# Fitting a minibinder to a Reyranella sigma factor

A surface that mixes oily side chains with charged ones poses a chemical dilemma. Covering nonpolar groups releases ordered water, but covering polar groups costs energy unless they find new partners. Our site is such a surface, a mostly helical patch on a sigma factor from Reyranella, and the binder is a 69-residue miniprotein with three helices.

Target sequence (possibly one domain of the protein): MTISSIALPAAPTPALCRQWYERHDISAAVGLARRHRQLVVDIAASYAANGRPCSDLIAEGQVGLMRAICRFDPDGGFCFEVCAALHVHAAIFDRVRGRAG

Starting binder: MEEVRKYYADAFGPEKAEKIFEVFAKGGKRTQELDFIEENDPESFTEEDAEEIKSIQKQHNDAVKEAMQ

Predicted complex (target, then binder):
């Protein structure tokens, strides 16, 4: 049986979370952020007219993703993707409702 | 998770925030199950399973949008 489905050589998400949580390895946090960029884009698109998020919405979602990375507790009962989605939505919603900031 | 839960309660009220978290918890568990099947038994992973994952993502987005109304 041939494995052909994965093109990414990066460590799996639980391993990156452990490296960040245990060693504060910034490259693990960057890896988590890069791996979940599409998650941020997809969520930002749900807030944009015509489904095309501007760079400001994506950037705000990325701040939310970084907050999730910093706060993720692997024993908290949620997978990383749920925690990330909740934080990304929160960050983008705060932007969209017109905070002057 | 308590910090982000408080954020949602402050933003939408406690009733709407709890609904959002309930939807995300249930959808997240199901997505994890489907991802496990895809990785460990891909012959059993169907087009319906892939569509279910997409539907869950939409449900999560819709739950937040509904709270915004």
């Amino acid at each position: 049986m041939t494995i052909s489905s994965i093109a990414l050589p990066a460590a799996p998400t639980p391993a990156l979370c452990r490296q960040w949580y245990e060693r504060h390895d910034i490259s693990a946090a960057v890896g988590l952020a890069r791996r979940h960029r599409q998650l941020v884009v997809d969520i930002a698109a749900s807030y944009a007219a015509n489904g095309r998020p501007c760079s400001d919405l994506i950037a705000e979602g990325q701040v939310g993703l970084m907050r999730a990375i910093c706060r993720f507790d692997p024993d908290g009962g949620f997978c990383f993707e749920v925690c990330a989605a909740l934080h990304v939505h929160a960050a983008i919603f705060d932007r969209v409702r017109g905070r002057a900031g | 998770m308590e910090e982000v839960r408080k954020y949602y309660a402050d933003a939408f009220g406690p009733e709407k925030a709890e609904k959002i978290f309930e939807v995300f918890a249930k959808g997240g568990k199901r997505t994890q199950e489907l991802d496990f099947i895809e990785e460990n038994d891909p012959e059993s992973f169907t087009e319906e399973d892939a569509e279910e994952i997409k539907s869950i993502q939409k449900q999560h987005n819709d739950a937040v949008k509904e709270a915004m109304q």

All structures and outcomes here are computed rather than measured, and each effect comes from comparing predicted interfaces. Every step makes one change to the parent sequence, meaning the best design so far.

## The nonpolar face and its borders

Step 1 changes F to Y at position 24, in the binder's second helix, where the ring rests against the target's V82, A85 and L86. Predicted binding is much weaker, and the variant has no reliable docked arrangement. Tyrosine adds only a hydroxyl, which may find neither room nor a partner among these nonpolar groups. F24 stays.

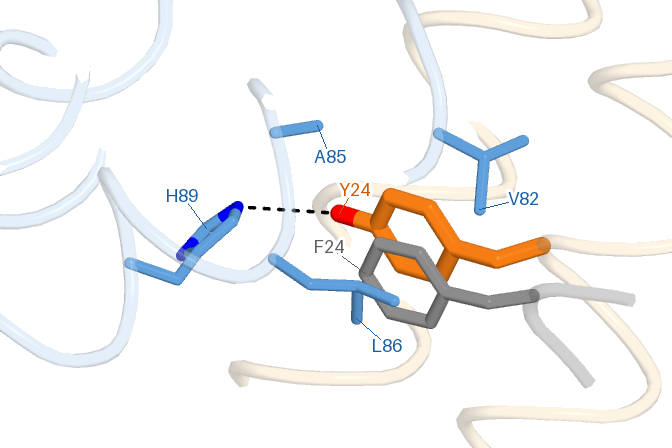
F to Y at position 24 near target V82, A85, L86 and H89, with the old side chain gray, the new one orange and target residues blue. Dashes in these pictures mark polar contacts in a single prediction; the description keeps to bonds found in a majority of the models.

Step 2 changes K to R at position 65, in the third helix, where lysine only grazes the target's S46. The variant ranks about the same. Arginine hydrogen-bonds to the backbone of S46 and lies against S46 and Y47 of the target, but the bond may merely replace one with water. The parent sequence keeps K65.

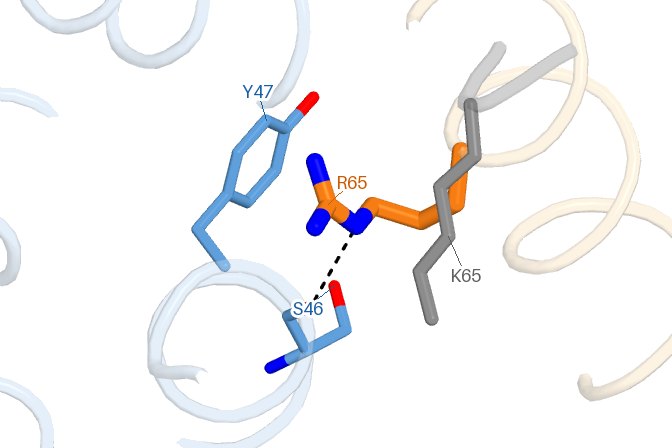
K to R at position 65, with target S46 and Y47.

In the first helix, the binder's F12 leans on the target's F93. Step 3 changes F to M at position 12, and predicted affinity is essentially unchanged. Methionine makes no lasting contact with the target, which suggests that this meeting of rings contributes little. The change is not carried forward.

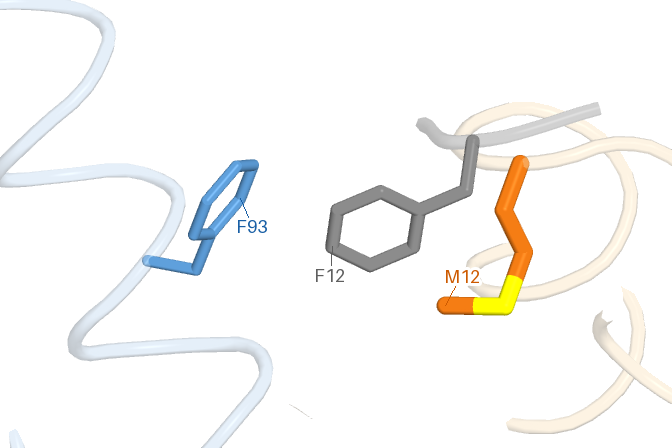
F to M at position 12, beside target F93.

Step 4 changes A to L at position 25, a second-helix residue touching F78 in a target loop. The change is predicted neither to stabilize nor to destabilize the complex. Leucine meets the same ring and finds no other partner, so there seems to be room here but little reward for filling it. A25 remains.

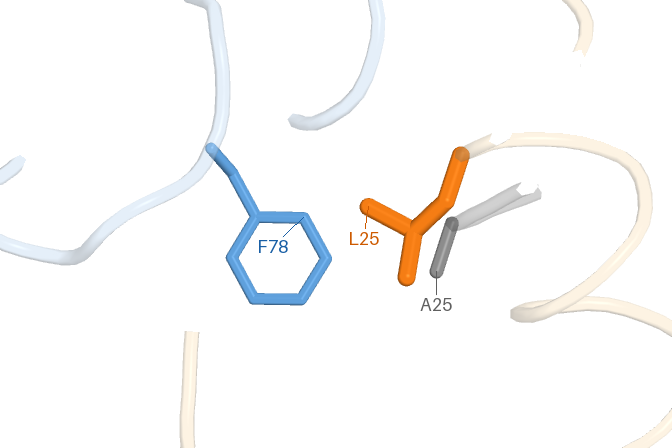
A to L at position 25, beside target F78.

Step 5 changes F to I at position 24, replacing the ring that covers the target's V82, A85 and L86. The design ranks far worse, with no dependable placement on the target. Isoleucine is also nonpolar, so oiliness alone is not enough. Its shorter, branched shape probably cannot cover what a flat ring does.

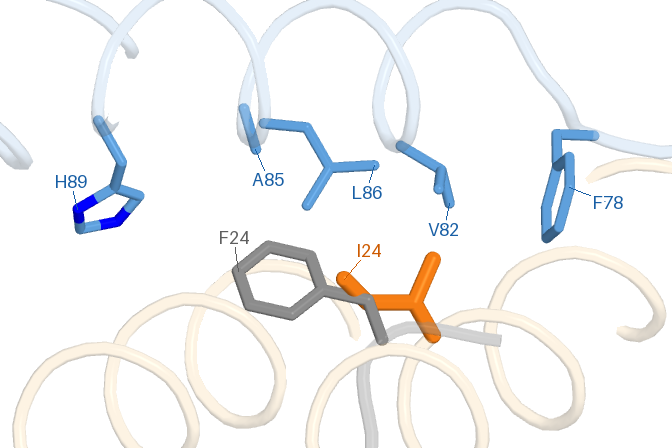
F to I at position 24, among target F78, V82, A85, L86 and H89.

Step 6 changes F to W at position 24, against the same three target residues. Predicted affinity decreases sharply, and again the binder's placement is uncertain. Tryptophan is aromatic but bulkier. Taken together, the three replacements suggest a space closely matched to phenylalanine, which the parent sequence retains.

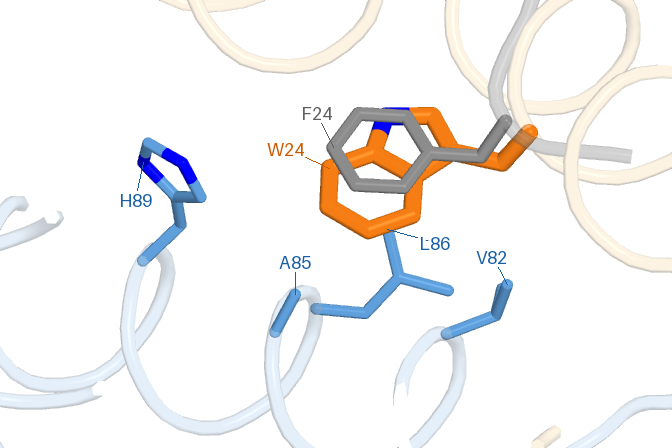
F to W at position 24, with target V82, A85, L86 and H89.

Step 7 changes V to L at position 4, where the first helix meets the target's L86 and H87. Predicted binding is stronger. Leucine keeps both partners, and its longer reach and greater preference for helices may improve the fit. Elsewhere, binder E39 gains contact with target P12 while binder Y8 loses its packing on target A90, so the cause may not be purely local. L4 enters the parent sequence.

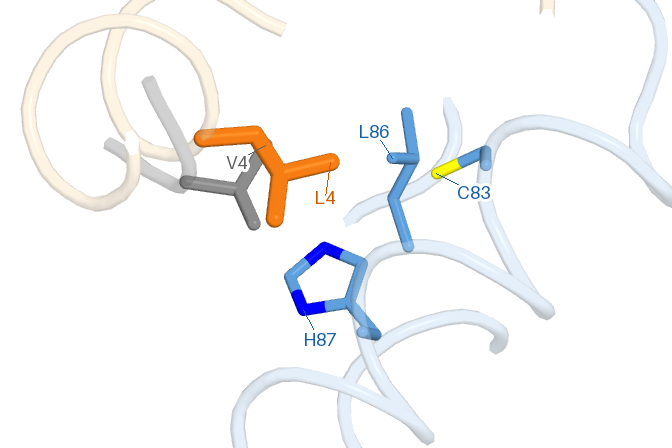
V to L at position 4, with target C83, L86 and H87.

## Around the target's E81, V82 and L39

Step 8 changes T to I at position 31, a second-helix residue with no consistent target contact. This is predicted to stabilize the complex. Isoleucine settles against the target's E81. Glutamate is charged only at its tip, and its carbon stem can plausibly support a nonpolar neighbor. I31 is carried forward.

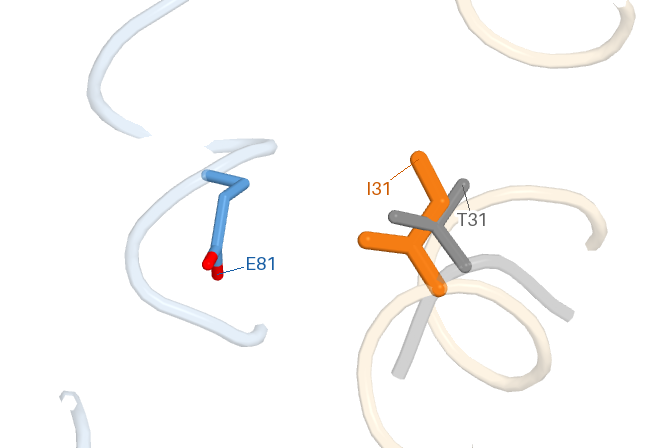
T to I at position 31, beside target E81.

One helical turn along, the binder's D35 sits close to the like charge of target E81. Step 9 changes D to N at position 35. Predicted affinity holds about level, although asparagine removes the charge and hydrogen-bonds to E81. Water may already screen the repulsion, leaving little to gain. D35 stays.

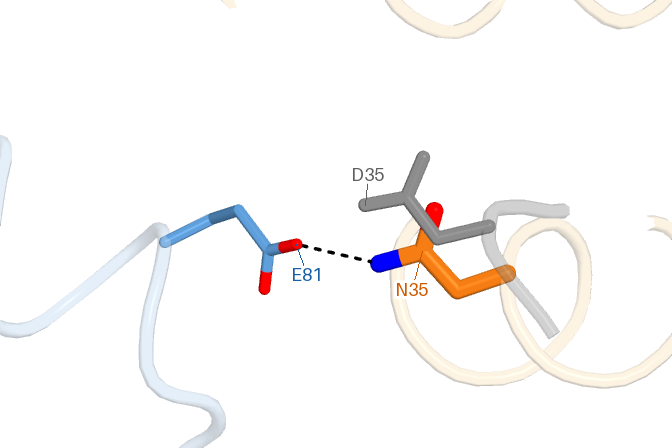
D to N at position 35, beside target E81.

Step 10 changes H to F at position 60, in the third helix, where histidine just brushes the target's V82. Predicted affinity increases. Phenylalanine packs against V82, and a wholly nonpolar ring likely suits valine better than a polar one does. A salt bridge also appears between binder E39 and target R18 and may contribute. The parent sequence now carries L4, I31 and F60.

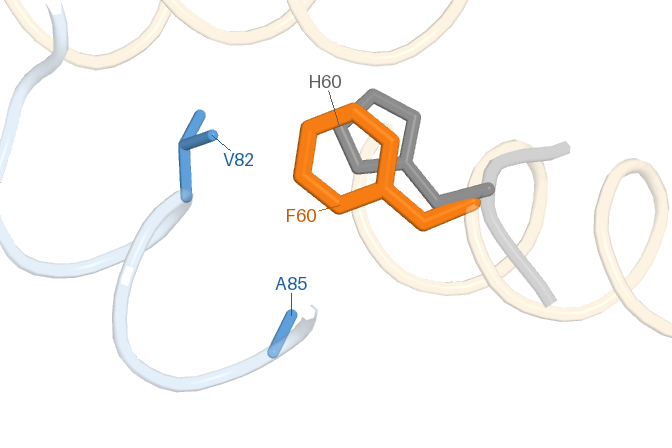
H to F at position 60, with target V82 and A85.

Step 11 changes Q to L at position 57, a third-helix residue lying against the target's L39. The ranking hardly moves. Leucine keeps that contact, and binder N61 picks up target I43. Glutamine's carbon stem may already supply the useful packing, and Q57 is retained.

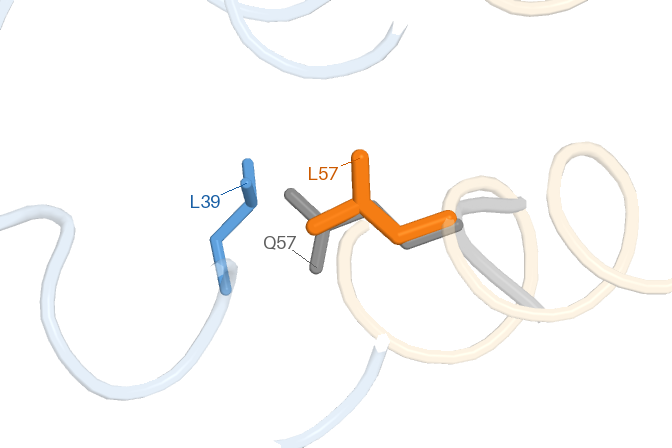
Q to L at position 57, beside target L39.

Step 12 changes G to I at position 28, where the second helix passes the target's C79 and V82 with only glancing contact. The change is predicted to destabilize the complex greatly, and no trustworthy bound structure emerges. Glycine probably lets the helix approach closely, whereas a branched side chain would collide with the target. Light contact need not mean empty space, and G28 stays.

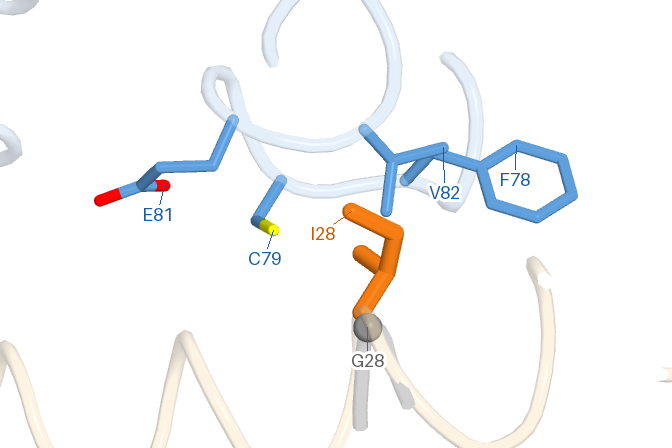
G to I at position 28, with the variant laid onto the parent sequence's pose near target F78, C79, E81 and V82.

## The target's F93 and H89

Step 13 changes F to W at position 12, the binder ring that touches target F93. The variant ranks far worse and is set aside. Tryptophan still reaches F93, but binder N61 loses its packing against target H89. Since methionine is tolerated without touching the target, the likely problem is excess bulk disturbing the surrounding fit.

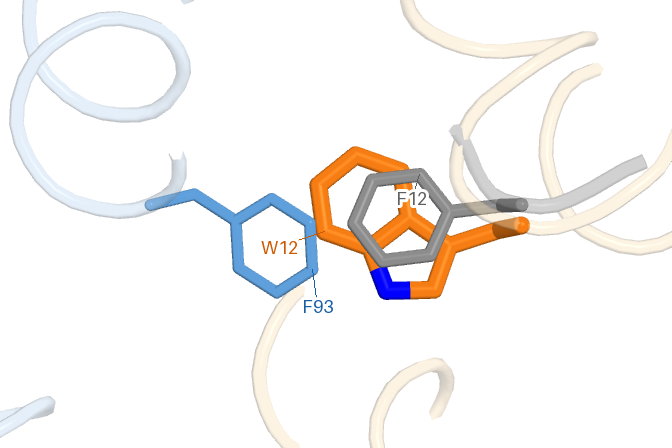
F to W at position 12, beside target F93.

The binder's N61, in the third helix, both hydrogen-bonds to target H89 and rests against it. Step 14 changes N to D at position 61, and predicted binding is weaker. Aspartate keeps both interactions and also touches target S46, but two salt bridges disappear, binder E38 with target R35 and binder E39 with target R18. A charge may be costly to shelter here, especially with the target's D42 in the neighborhood. N61 remains.

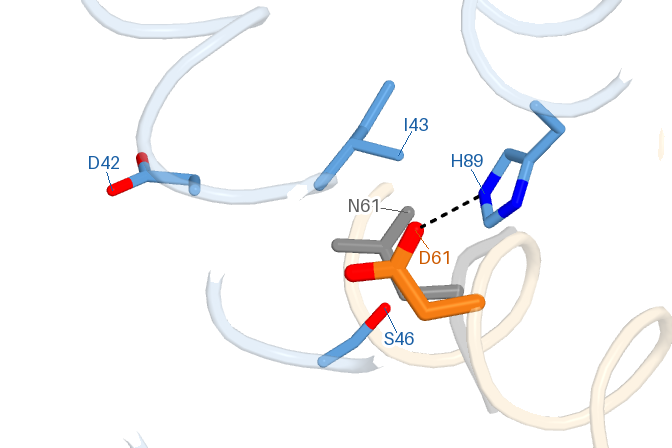
N to D at position 61, with target D42, I43, S46 and H89.

## The target's charged side chains

Step 15 changes E to Q at position 3, where the first helix forms a salt bridge with the target's R71. Predicted affinity decreases. Glutamine is similar in size but neutral, and it scarcely reaches R71. The charge itself therefore seems to matter, and the parent sequence keeps E3.

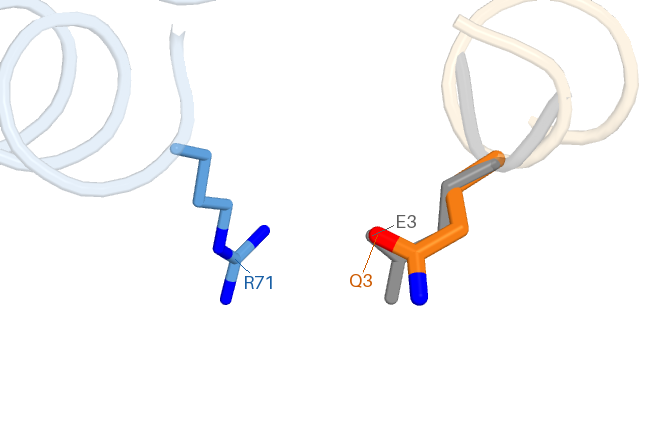
E to Q at position 3, beside target R71.

Step 16 changes D to L at position 35, where aspartate now touches target P14 and still lies near E81. The design ranks worse, so D35 stays. Leucine packs on E81 in place of P14, and the salt bridges from binder E38 and E39 to target R35 and R18 are lost. Because neutral asparagine was tolerated earlier, the position seems to need polarity more than charge.

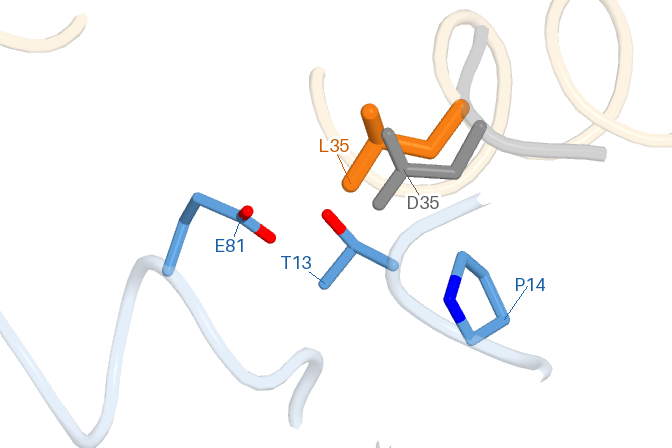
D to L at position 35, with target T13, P14 and E81.

Step 17 changes Y to P at position 7, in the first helix. This tyrosine packs against target A90 and D94, hydrogen-bonding to the backbone of A90 and to D94. The change is predicted to destabilize the complex and is dropped. Proline loses these interactions and only skims target F93. Binder Y8 and N61 gain contacts with target F93 and I43, while binder A25, E39 and M68 lose theirs with target F78, R18 and F93. Proline cannot donate a backbone hydrogen bond, so a distorted helix may add to the cost.

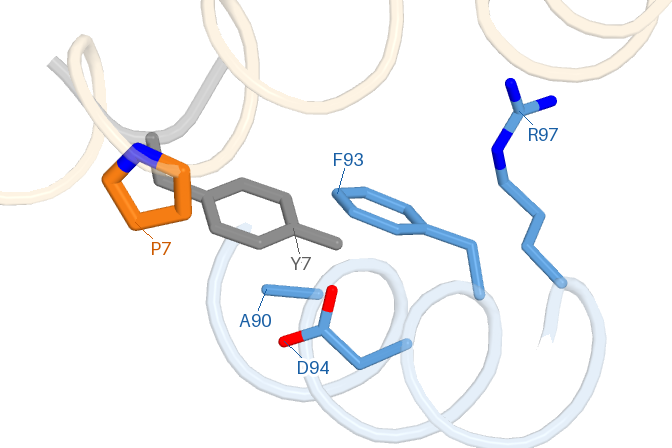
Y to P at position 7, with target A90, F93, D94 and R97.

## The nonpolar face again

Step 18 changes F to Y at position 24, now alongside L4, I31 and F60, with the original ring still on target V82, A85 and L86. Predicted binding is much weaker. This time tyrosine keeps all three contacts, while binder Q57 leaves target L39 and binder N61 gains target I43. These contacts do little to explain so large a drop, though a poorly accommodated hydroxyl remains plausible. F24 stays.

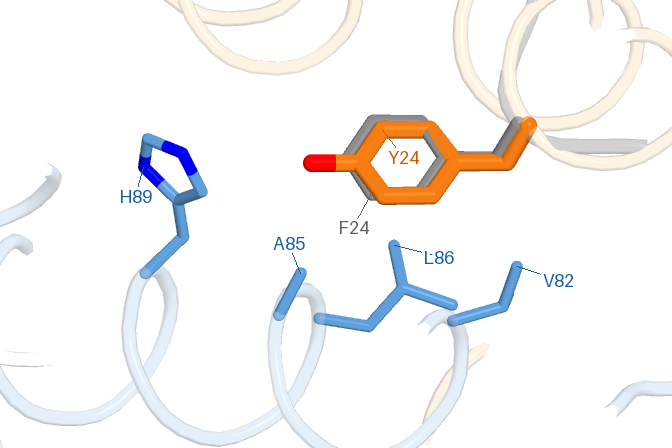
F to Y at position 24 in the later parent sequence, with target V82, A85, L86 and H89.

## What this surface asks of a binder

The best design combines V to L at position 4, T to I at position 31 and H to F at position 60. It ranks far better than the starting binder, and its interface is predicted with confidence.

Final binder: MEELRKYYADAFGPEKAEKIFEVFAKGGKRIQELDFIEENDPESFTEEDAEEIKSIQKQFNDAVKEAMQ

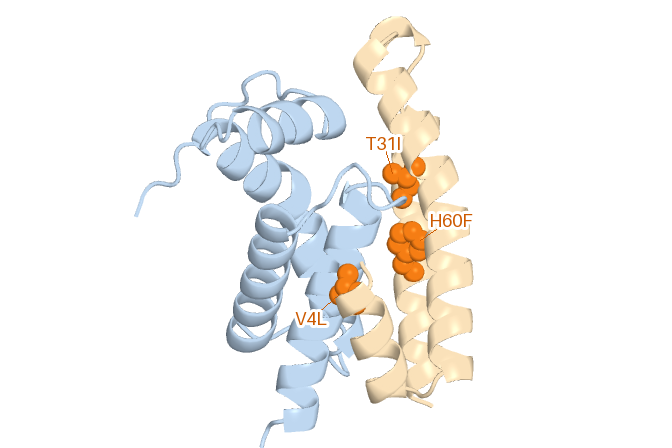
The whole final complex, with the target pale blue, the binder pale orange and the side chains that differ from the start as orange spheres.

The predictions favor closely fitted nonpolar cover over the target's V82, A85 and L86. Binder position 24 calls for phenylalanine, flanked by leucine at 4 and phenylalanine at 60, with isoleucine at 31 against target E81. Position 28 is best left as glycine. Binder M1, Y8, F21, V64 and M68 also line the interface, but their contributions are untested.

Among polar residues, the predictions favor glutamate at binder position 3 for target R71, tyrosine at 7 for A90 and D94, neutral asparagine at 61 for H89, and a small polar side chain at 35. The salt bridges from binder E38 and E39 accompany the best design, though no step tests them directly.

The changes to avoid are tyrosine, isoleucine or tryptophan at binder position 24, bulk at 28, tryptophan at 12, proline at 7, leucine at 35, a neutral residue at 3 and a negative charge at 61. Larger or oilier side chains at 25 and 57, and new hydrogen bonds from 35 and 65, bring no clear predicted gain.